A helical protein surface that mixes exposed aromatic rings with charged side chains poses a double problem. A binder must cover the rings while replacing the water it strips from nearby polar groups. Here the surface belongs to 30S ribosomal protein S23 from the Bacteroidota/Chlorobiota group, and the binder is an antibody Fv.

Target sequence: MFILKQKIGAFSKDYSLKDQIRRAAVSVLLNISEGFCRKTHKEFKQFLFFAHGSLGEIQSALYVALDQEYISQKIFKEIYEKCEEDSKKISGLIKSL

Starting antibody: VH: QVQLVQSGAEVKKPGSSVKVSCKASGGSISKYAVSWVRQAPGQGLEWMGWIVPEYDVTNYAQKFQGRVIITADESSNTAYMELNSLKSEDTAVYYCAKEPDRGGFFYSGSLSLEFAIWGQGTMVTVSS VL: DIVLTQTPLSLPVSLGDQASISCRSSQSVVNAYGQTLLHWYLQKPGQSPKLLIYKVSNRFSGVPDRFSGSGSGTDFTLKISRVEAEDLGVYFCSQVGQYYIVTFGAGTKLELK

This is the structural model for those sequences.
């Protein structure tokens, strides 16, 4: 009884990682959208930089998910490379401003 | 290992400005945040702001918004902090500090802002 | 701004004592991504601060294992298992909030009885 309750609690912590990834993904979009609403290049760069930070957090969380075997290497690589591509686009835009 | 060396002590009059420099050696300042932290005599630490030089992105503590300008020159590997409209309560030691170099796995655009590397401090005295 | 309250403000010890320093935040310092960017520093007299612990519990390189950090949510603790003379000074906690805004605690002075 006691051991089963502890194992159930551990699974809920694992689902917490999924929620962290989702929040970071939403944060990328929110920061980009906020940046487009700003009137100055300085403010736009700030929000693009925050979006860039959120992409990095997704990538870090994906390593944890892969290490815990929550996702396959194939899924990890696919999502990670997409984040890398988006990160490079955001970096290029920041530097052009 | 990265080292940060700051410009020398300054004595300023109220209403003037000060610009403190922070030159890095042993590594580039470009990829990681450089922060400025001050400490009034006998007081605690007060964060002022950061810059990420590669992107020329800054953010400032609310208290200093409008009075502080943090800049960097990548070619000289030097960060600067300018504080305007000086008052006697701005008398403090001003430090630059930065995150450690993490071996370049990437840029994570996210900052953790643990200040592993500190300059020696620059005393700025504001008196009439 | 998130306020960090350190207690005690002064902690007198004898060498070899265990010391415990508290840092409590005015609101949760767990960010939207589940990270807790809470760090600890030691400032010895006449010196720049030095990083001890980052992200709640990780010892920075070269920091002796007699230092440990713990906590979650709003309550955090730095422990020194056996105080040595070189551990004397002022301890600060810091946190990194939304938009990477940093605040420090007021400090705890570890000093000899």

All structures and binding effects described here come from computational prediction, not measurement. Numbering is sequential along each chain. Antibody residues are labelled VH or VL, and unlabelled residues belong to the target.

## Design 1: VH 56, 107 and 109

VH aspartate 56 to alanine removes a CDR-H2 salt bridge to Lys45. In CDR-H3, VH tyrosine 107 to threonine replaces a ring resting on His52, and VH glycine 109 to aspartate enlarges a residue grazing Phe49, His52 and Gly53. The design scores far below the start and has no reliable pose. Crowding a carboxylate against the helix may contribute.

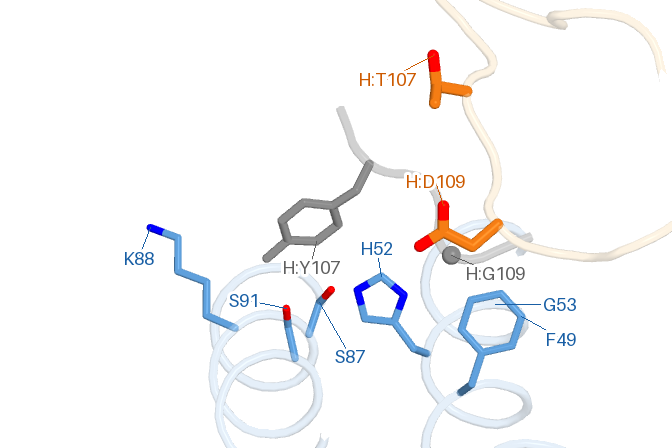
VH glycine 109 to aspartate and tyrosine 107 to threonine near Phe49, His52 and Gly53, with old side chains gray, new ones orange and target residues blue. Here and below, any dashes link polar atoms that lie close in one sampled model; the text counts only contacts that most of the models share.

## Design 2: VH 55, 105 and 107

VH tyrosine 55 to histidine changes a ring that lies against Phe49, Ile94 and Lys95 and hydrogen-bonds to Ser91. VH phenylalanine 105 to valine and VH tyrosine 107 to glutamine remove rings from Tyr63 and His52, respectively. Together they are predicted to weaken binding. VH His55 keeps only Phe49 and Ile94, the other two lose steady contact, and VH Glu54 leaves Lys95. Reduced surface coverage is a plausible cause.

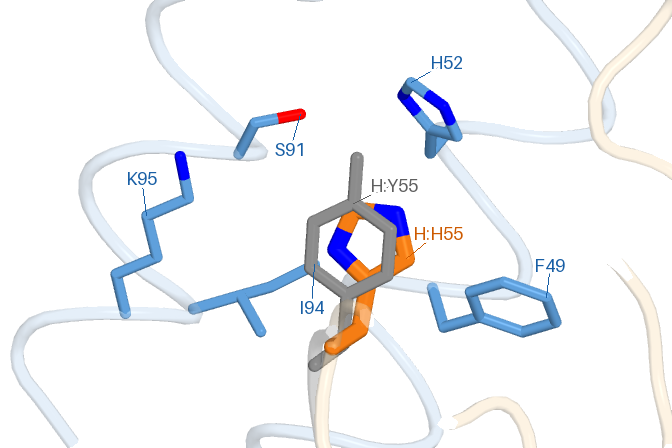
VH tyrosine 55 to histidine beside Phe49, Ser91, Ile94 and Lys95.

## Design 3: VH 111, VL 32 and 33

VH leucine 111 to tyrosine enlarges a contact with Phe49. In CDR-L1, VL alanine 32 to tyrosine changes a residue brushing Arg23, and VL tyrosine 33 to lysine replaces a ring that meets Ala24 and Glu57 and hydrogen-bonds to Ser54. The design ranks much lower, with an uncertain placement. The added bulk may not fit.

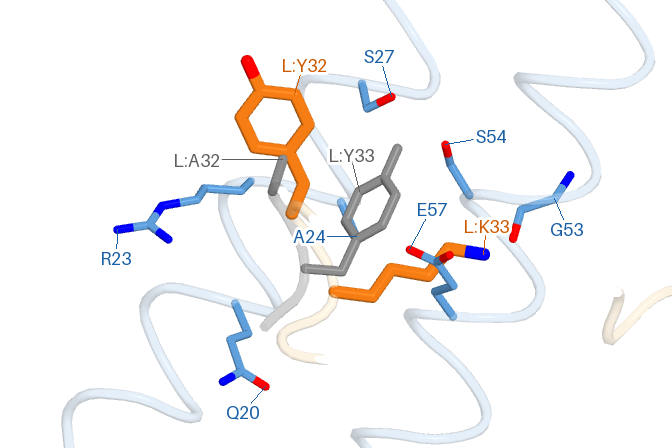
VL tyrosine 33 to lysine and alanine 32 to tyrosine, overlaid on the earlier pose near Arg23, Ala24 and Glu57.

## Design 4: VH 105

VH phenylalanine 105 to proline replaces the ring against Tyr63. Predicted binding is essentially unchanged. The proline merely skims Tyr80, suggesting that the aromatic contact is dispensable. The mutation is not kept.

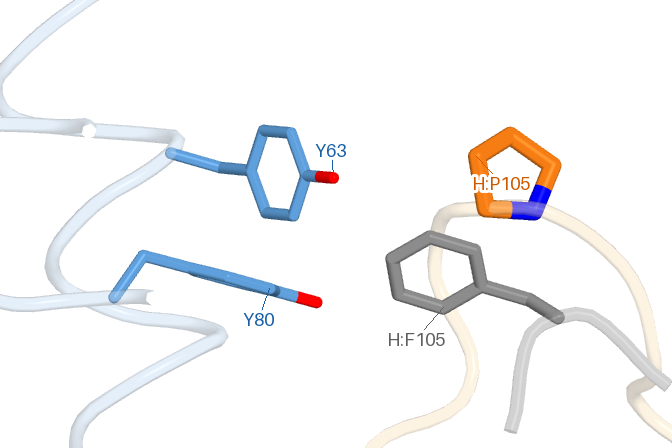
VH phenylalanine 105 to proline near Tyr63 and Tyr80.

## Design 5: VH 109 and 110, VL 33

VH glycine 109 to proline constrains the loop beside Gly53, and VH serine 110 to aspartate alters a contact with Gly53 and Glu57. VL tyrosine 33 to phenylalanine removes the hydroxyl bonded to Ser54. The combination is predicted to impair binding severely, and no dependable complex emerges. Repulsion from Glu57 and backbone strain are both possible.

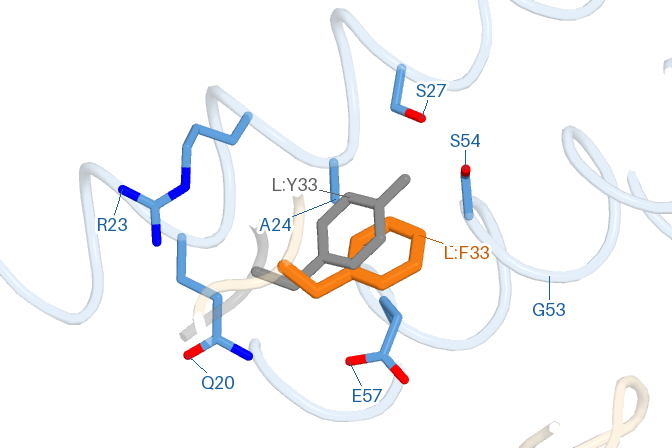
VL tyrosine 33 to phenylalanine near Ala24, Ser54 and Glu57.

## Design 6: VH 106

VH phenylalanine 106 to proline replaces a ring lying on Tyr80. The design ranks level with the start. The proline makes no steady contact, but VH Tyr107 reaches Gly56, and VL Ala32 and VL Tyr33 form backbone hydrogen bonds to Arg23 and Gln20, perhaps compensating. The start remains the working design.

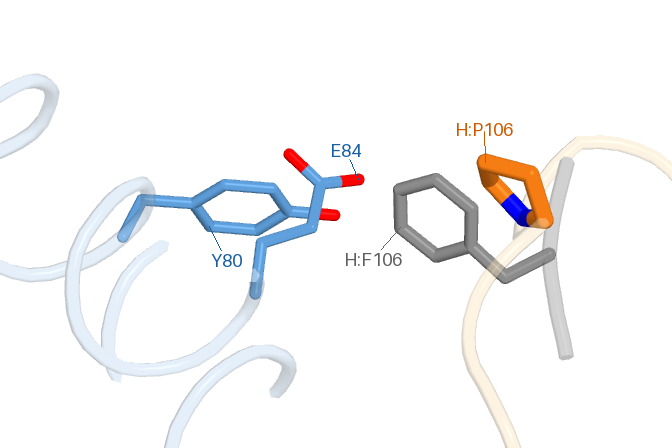
VH phenylalanine 106 to proline near Tyr80 and Glu84.

## Design 7: VH 108

VH serine 108 to asparagine extends a side chain that only grazes His52 and Gly56. It scores about the same and is set aside. The asparagine settles against Gly56 and hydrogen-bonds to Ser60, which may only repay the cost of shedding water.

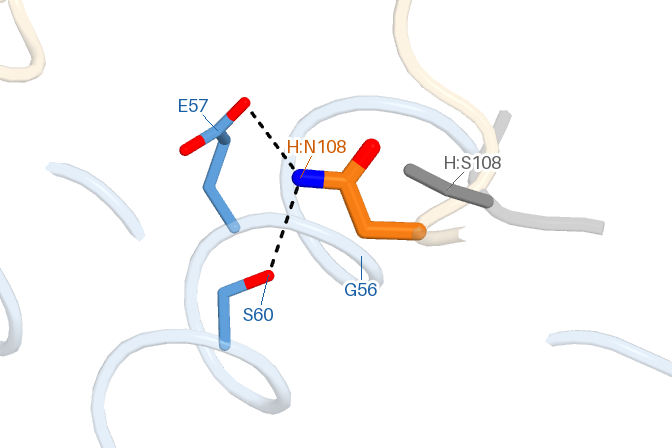
VH serine 108 to asparagine near Gly56, Glu57 and Ser60.

## Design 8: VH 106, VL 32 and 33

VH phenylalanine 106 to proline again removes the ring from Tyr80. It comes with VL alanine 32 to leucine, near Arg23, and VL tyrosine 33 to leucine, at the contact with Ala24, Ser54 and Glu57. This set is predicted to strengthen binding and becomes the working design.

VL Leu33 retains Ala24 and Glu57 without the Ser54 hydrogen bond, VL Leu32 brushes Arg23 and Ser27, and VH Pro106 skims Ser60. VH Trp50 shifts from Phe49 to Phe50, while VH Tyr55 loses its bond to Ser91. Since the proline alone is neutral, the leucines probably contribute, although the contacts do not show how.

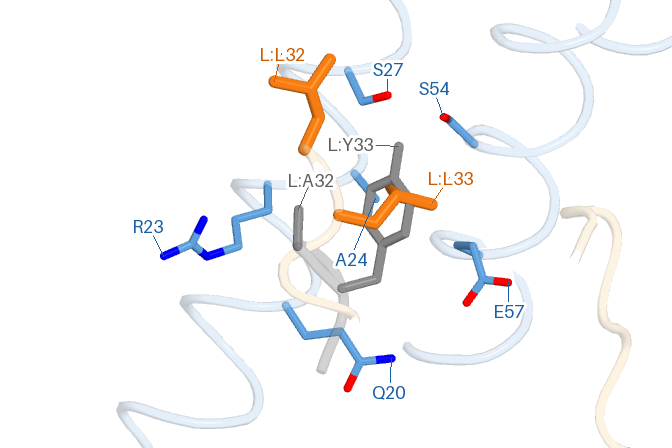
VL tyrosine 33 to leucine and alanine 32 to leucine near Arg23, Ala24, Ser27 and Glu57.

## Design 9: VH 112

VH serine 112 to arginine changes a CDR-H3 residue with no steady target contact. It outperforms the working design in silico and is carried forward. The arginine also stays clear of the target, so contacts cannot explain the gain. An effect on loop shape or overall charge is possible.

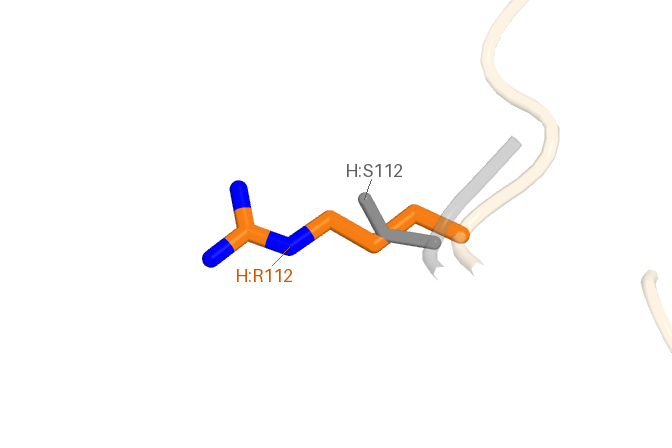
VH serine 112 to arginine, with no target residue close enough to draw.

## Design 10: VH 55 and 107, VL 33

VH tyrosine 55 to threonine shortens the side chain spanning Phe49, Ser91, Ile94 and Lys95. VH tyrosine 107 to tryptophan enlarges one now skirting Gly56 and Ser60, and VL leucine 33 to tyrosine restores the ring at Ala24. The design ranks far lower and cannot be placed with confidence. Threonine is probably too short to cover the tyrosine's patch, though its effect is not isolated.

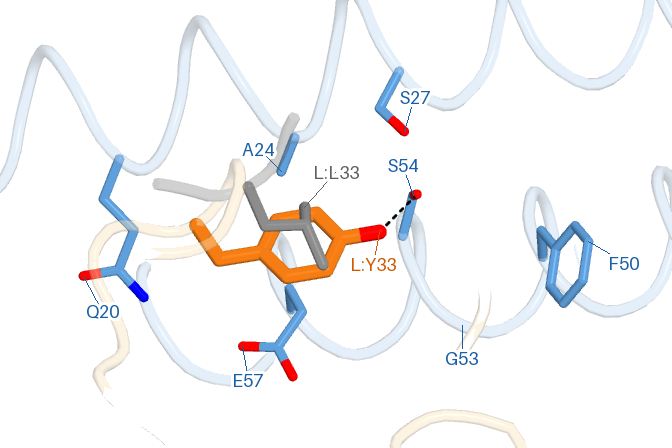
VL leucine 33 to tyrosine near Ala24, Ser54 and Glu57.

## Design 11: VH 54 and 55, VL 34

VH glutamate 54 to tyrosine removes a salt bridge to Lys95, and VH tyrosine 55 to methionine replaces the ring between Phe49 and Lys95. VL glycine 34 to glutamate adds charge where the loop grazes Arg23. The design scores well below the working design. VL Glu34 pairs with Arg23, and VH Met55 touches Phe49, His52, Ser91 and Ile94, but Lys95 is left nearly uncovered and VH Thr58 loses a hydrogen bond to Lys42. The new ion pair apparently cannot offset the other changes.

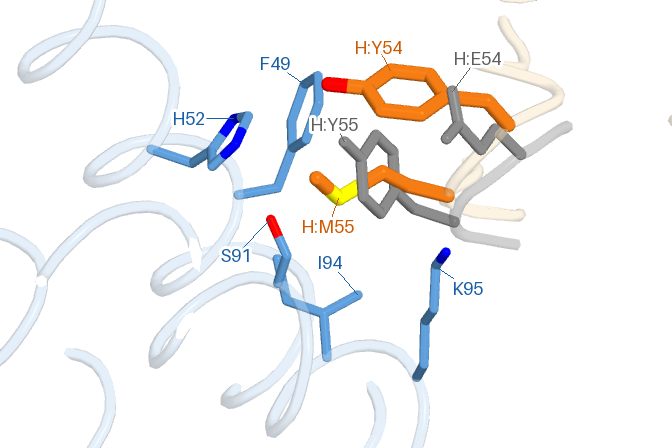
VH tyrosine 55 to methionine and glutamate 54 to tyrosine near Phe49, Ile94 and Lys95.

## Design 12: VH 56, 57 and 110

VH aspartate 56 to serine alters a residue with a backbone hydrogen bond to Lys45. VH valine 57 to serine replaces a nonpolar contact with Lys45, Gln46 and Phe49, and VH serine 110 to glycine trims a residue touching Gly53 and bonded to Glu57. Predicted binding weakens sharply, and the pose is unresolved. The smaller side chains may leave gaps in both loops' contact surfaces.

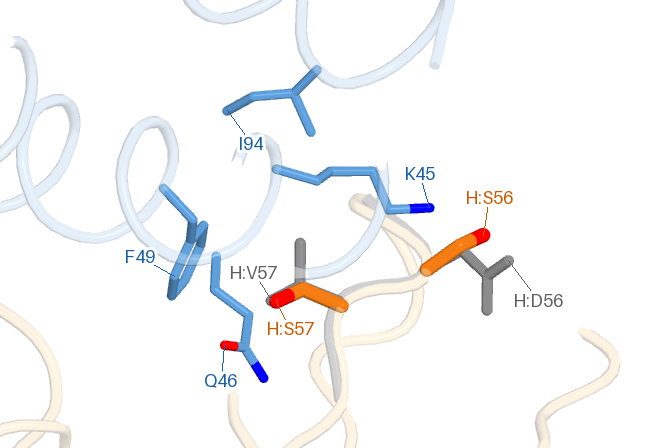
VH valine 57 to serine and aspartate 56 to serine, overlaid on the earlier pose near Lys45, Gln46 and Phe49.

## Design 13: VH 105 and 106, VL 33

VH phenylalanine 105 to proline changes a residue now brushing Glu84. VH proline 106 to phenylalanine reverts one now nestled against Tyr63 and Tyr80, and VL leucine 33 to tyrosine reverts the Ala24 contact. The design underperforms in silico. VL Tyr33 regains Glu57 and its Ser54 hydrogen bond, but VH Phe106 meets only Tyr63 and VH Pro105 has no steady partner. The result is consistent with design 8, whose mutations it partly undoes.

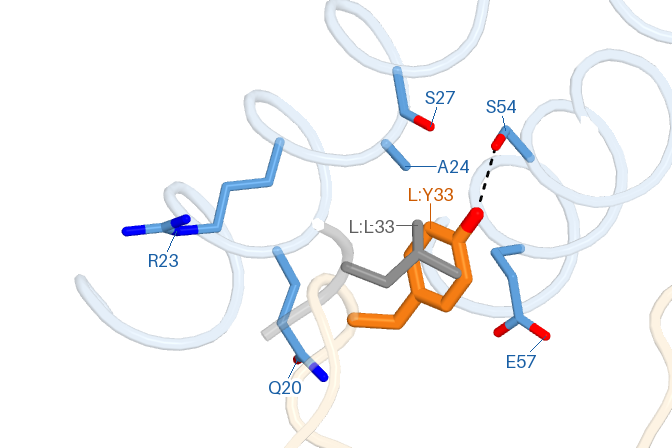
VL leucine 33 to tyrosine near Ala24, Ser54 and Glu57.

## Design 14: VH 108 and 114, VL 99

VH serine 108 to tyrosine enlarges a residue lightly touching Ser60, and VH glutamate 114 to aspartate shortens one without steady contact. In CDR-L3, VL tyrosine 99 to arginine replaces a ring against Phe47 and Phe50. The trio is predicted to improve binding and becomes the working design.

VH Tyr108 lies across His52, Gly56 and Ser87 and hydrogen-bonds to Gln59, which VH Pro106 now touches as it leaves Tyr63. VL Arg99 keeps both phenylalanines while adding a salt bridge to Glu43 and a hydrogen bond to Gln46, despite the like charge of nearby Arg38. VH Asp114 remains apart. Both the tyrosine and the arginine combine surface coverage with polar bonding, so either could explain the gain.

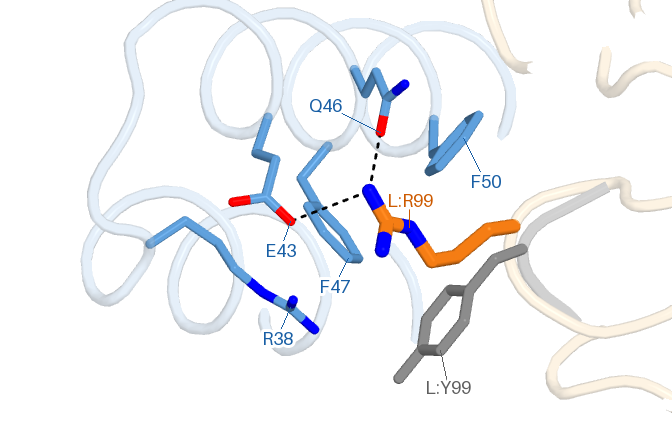
VL tyrosine 99 to arginine among Arg38, Glu43, Gln46, Phe47 and Phe50.

## Design 15: VH 54 and 109, VL 99

VH glutamate 54 to methionine removes the charge paired with Lys95, and VH glycine 109 to histidine adds a ring close to Gly53, Gly56 and Glu57. VL arginine 99 to lysine changes the group bonded to Glu43 and Gln46. The design ranks lower. VL Lys99 keeps Phe47 and Phe50 but neither polar bond, VH Met54 scarcely reaches Lys95, and VH His109 meets His52 while VH Tyr108 loses its close fit against Gln59. The missing salt bridges are a likely cost.

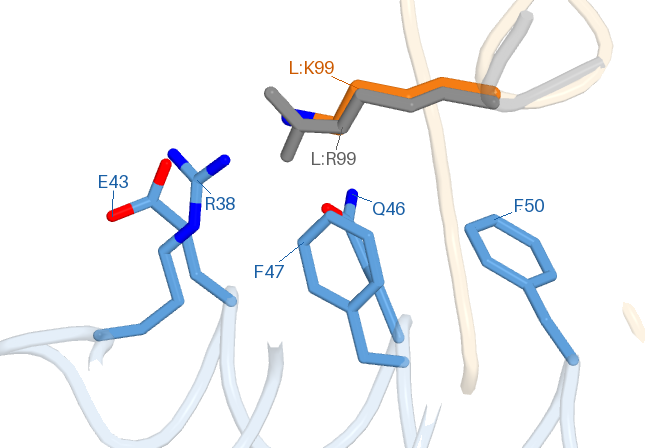
VL arginine 99 to lysine near Glu43, Gln46, Phe47 and Phe50.

## What the predictions favor

Design 14 is the best overall, ranking far above the start with a confidently modelled interface. It carries VH Pro106, Tyr108, Arg112 and Asp114, and VL Leu32, Leu33 and Arg99.

Final antibody: VH: QVQLVQSGAEVKKPGSSVKVSCKASGGSISKYAVSWVRQAPGQGLEWMGWIVPEYDVTNYAQKFQGRVIITADESSNTAYMELNSLKSEDTAVYYCAKEPDRGGFPYYGSLRLDFAIWGQGTMVTVSS VL: DIVLTQTPLSLPVSLGDQASISCRSSQSVVNLLGQTLLHWYLQKPGQSPKLLIYKVSNRFSGVPDRFSGSGSGTDFTLKISRVEAEDLGVYFCSQVGQRYIVTFGAGTKLELK

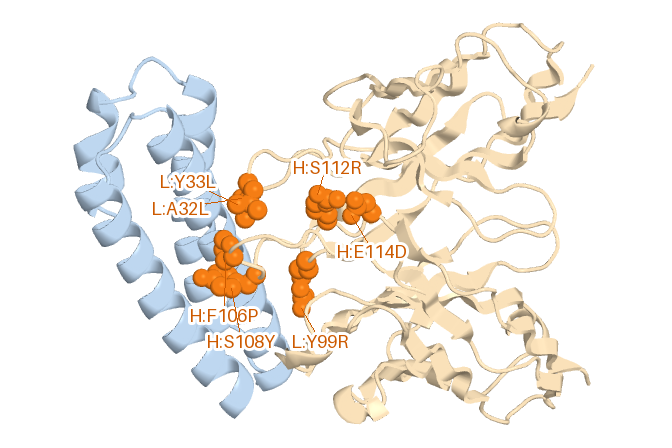
The final complex, with the target pale blue, the antibody pale orange and side chains that differ from the start as orange spheres.

The predictions favor nonpolar cover for the exposed phenylalanines: VH Val52, Tyr55, Val57 and Leu111 on Phe49, and VH Trp50 and VL Tyr100 on Phe50. Around this core they favor side chains that both cover surface and make polar bonds, namely VH Tyr55 at Ser91, VH Tyr108 at Gln59 and VL Arg99 at Glu43 and Gln46. An acid at VH 54 suits Lys95, a small hydroxyl at VH 110 suits Glu57, and leucine at VL 33 suffices against Ala24.

They disfavor replacing VH Tyr55, adding a side chain at VH 109 beside the target's glycines, placing an acid at VH 110, and exchanging VL Arg99 for lysine. These cautions come from combined mutations, so no single substitution is proven responsible.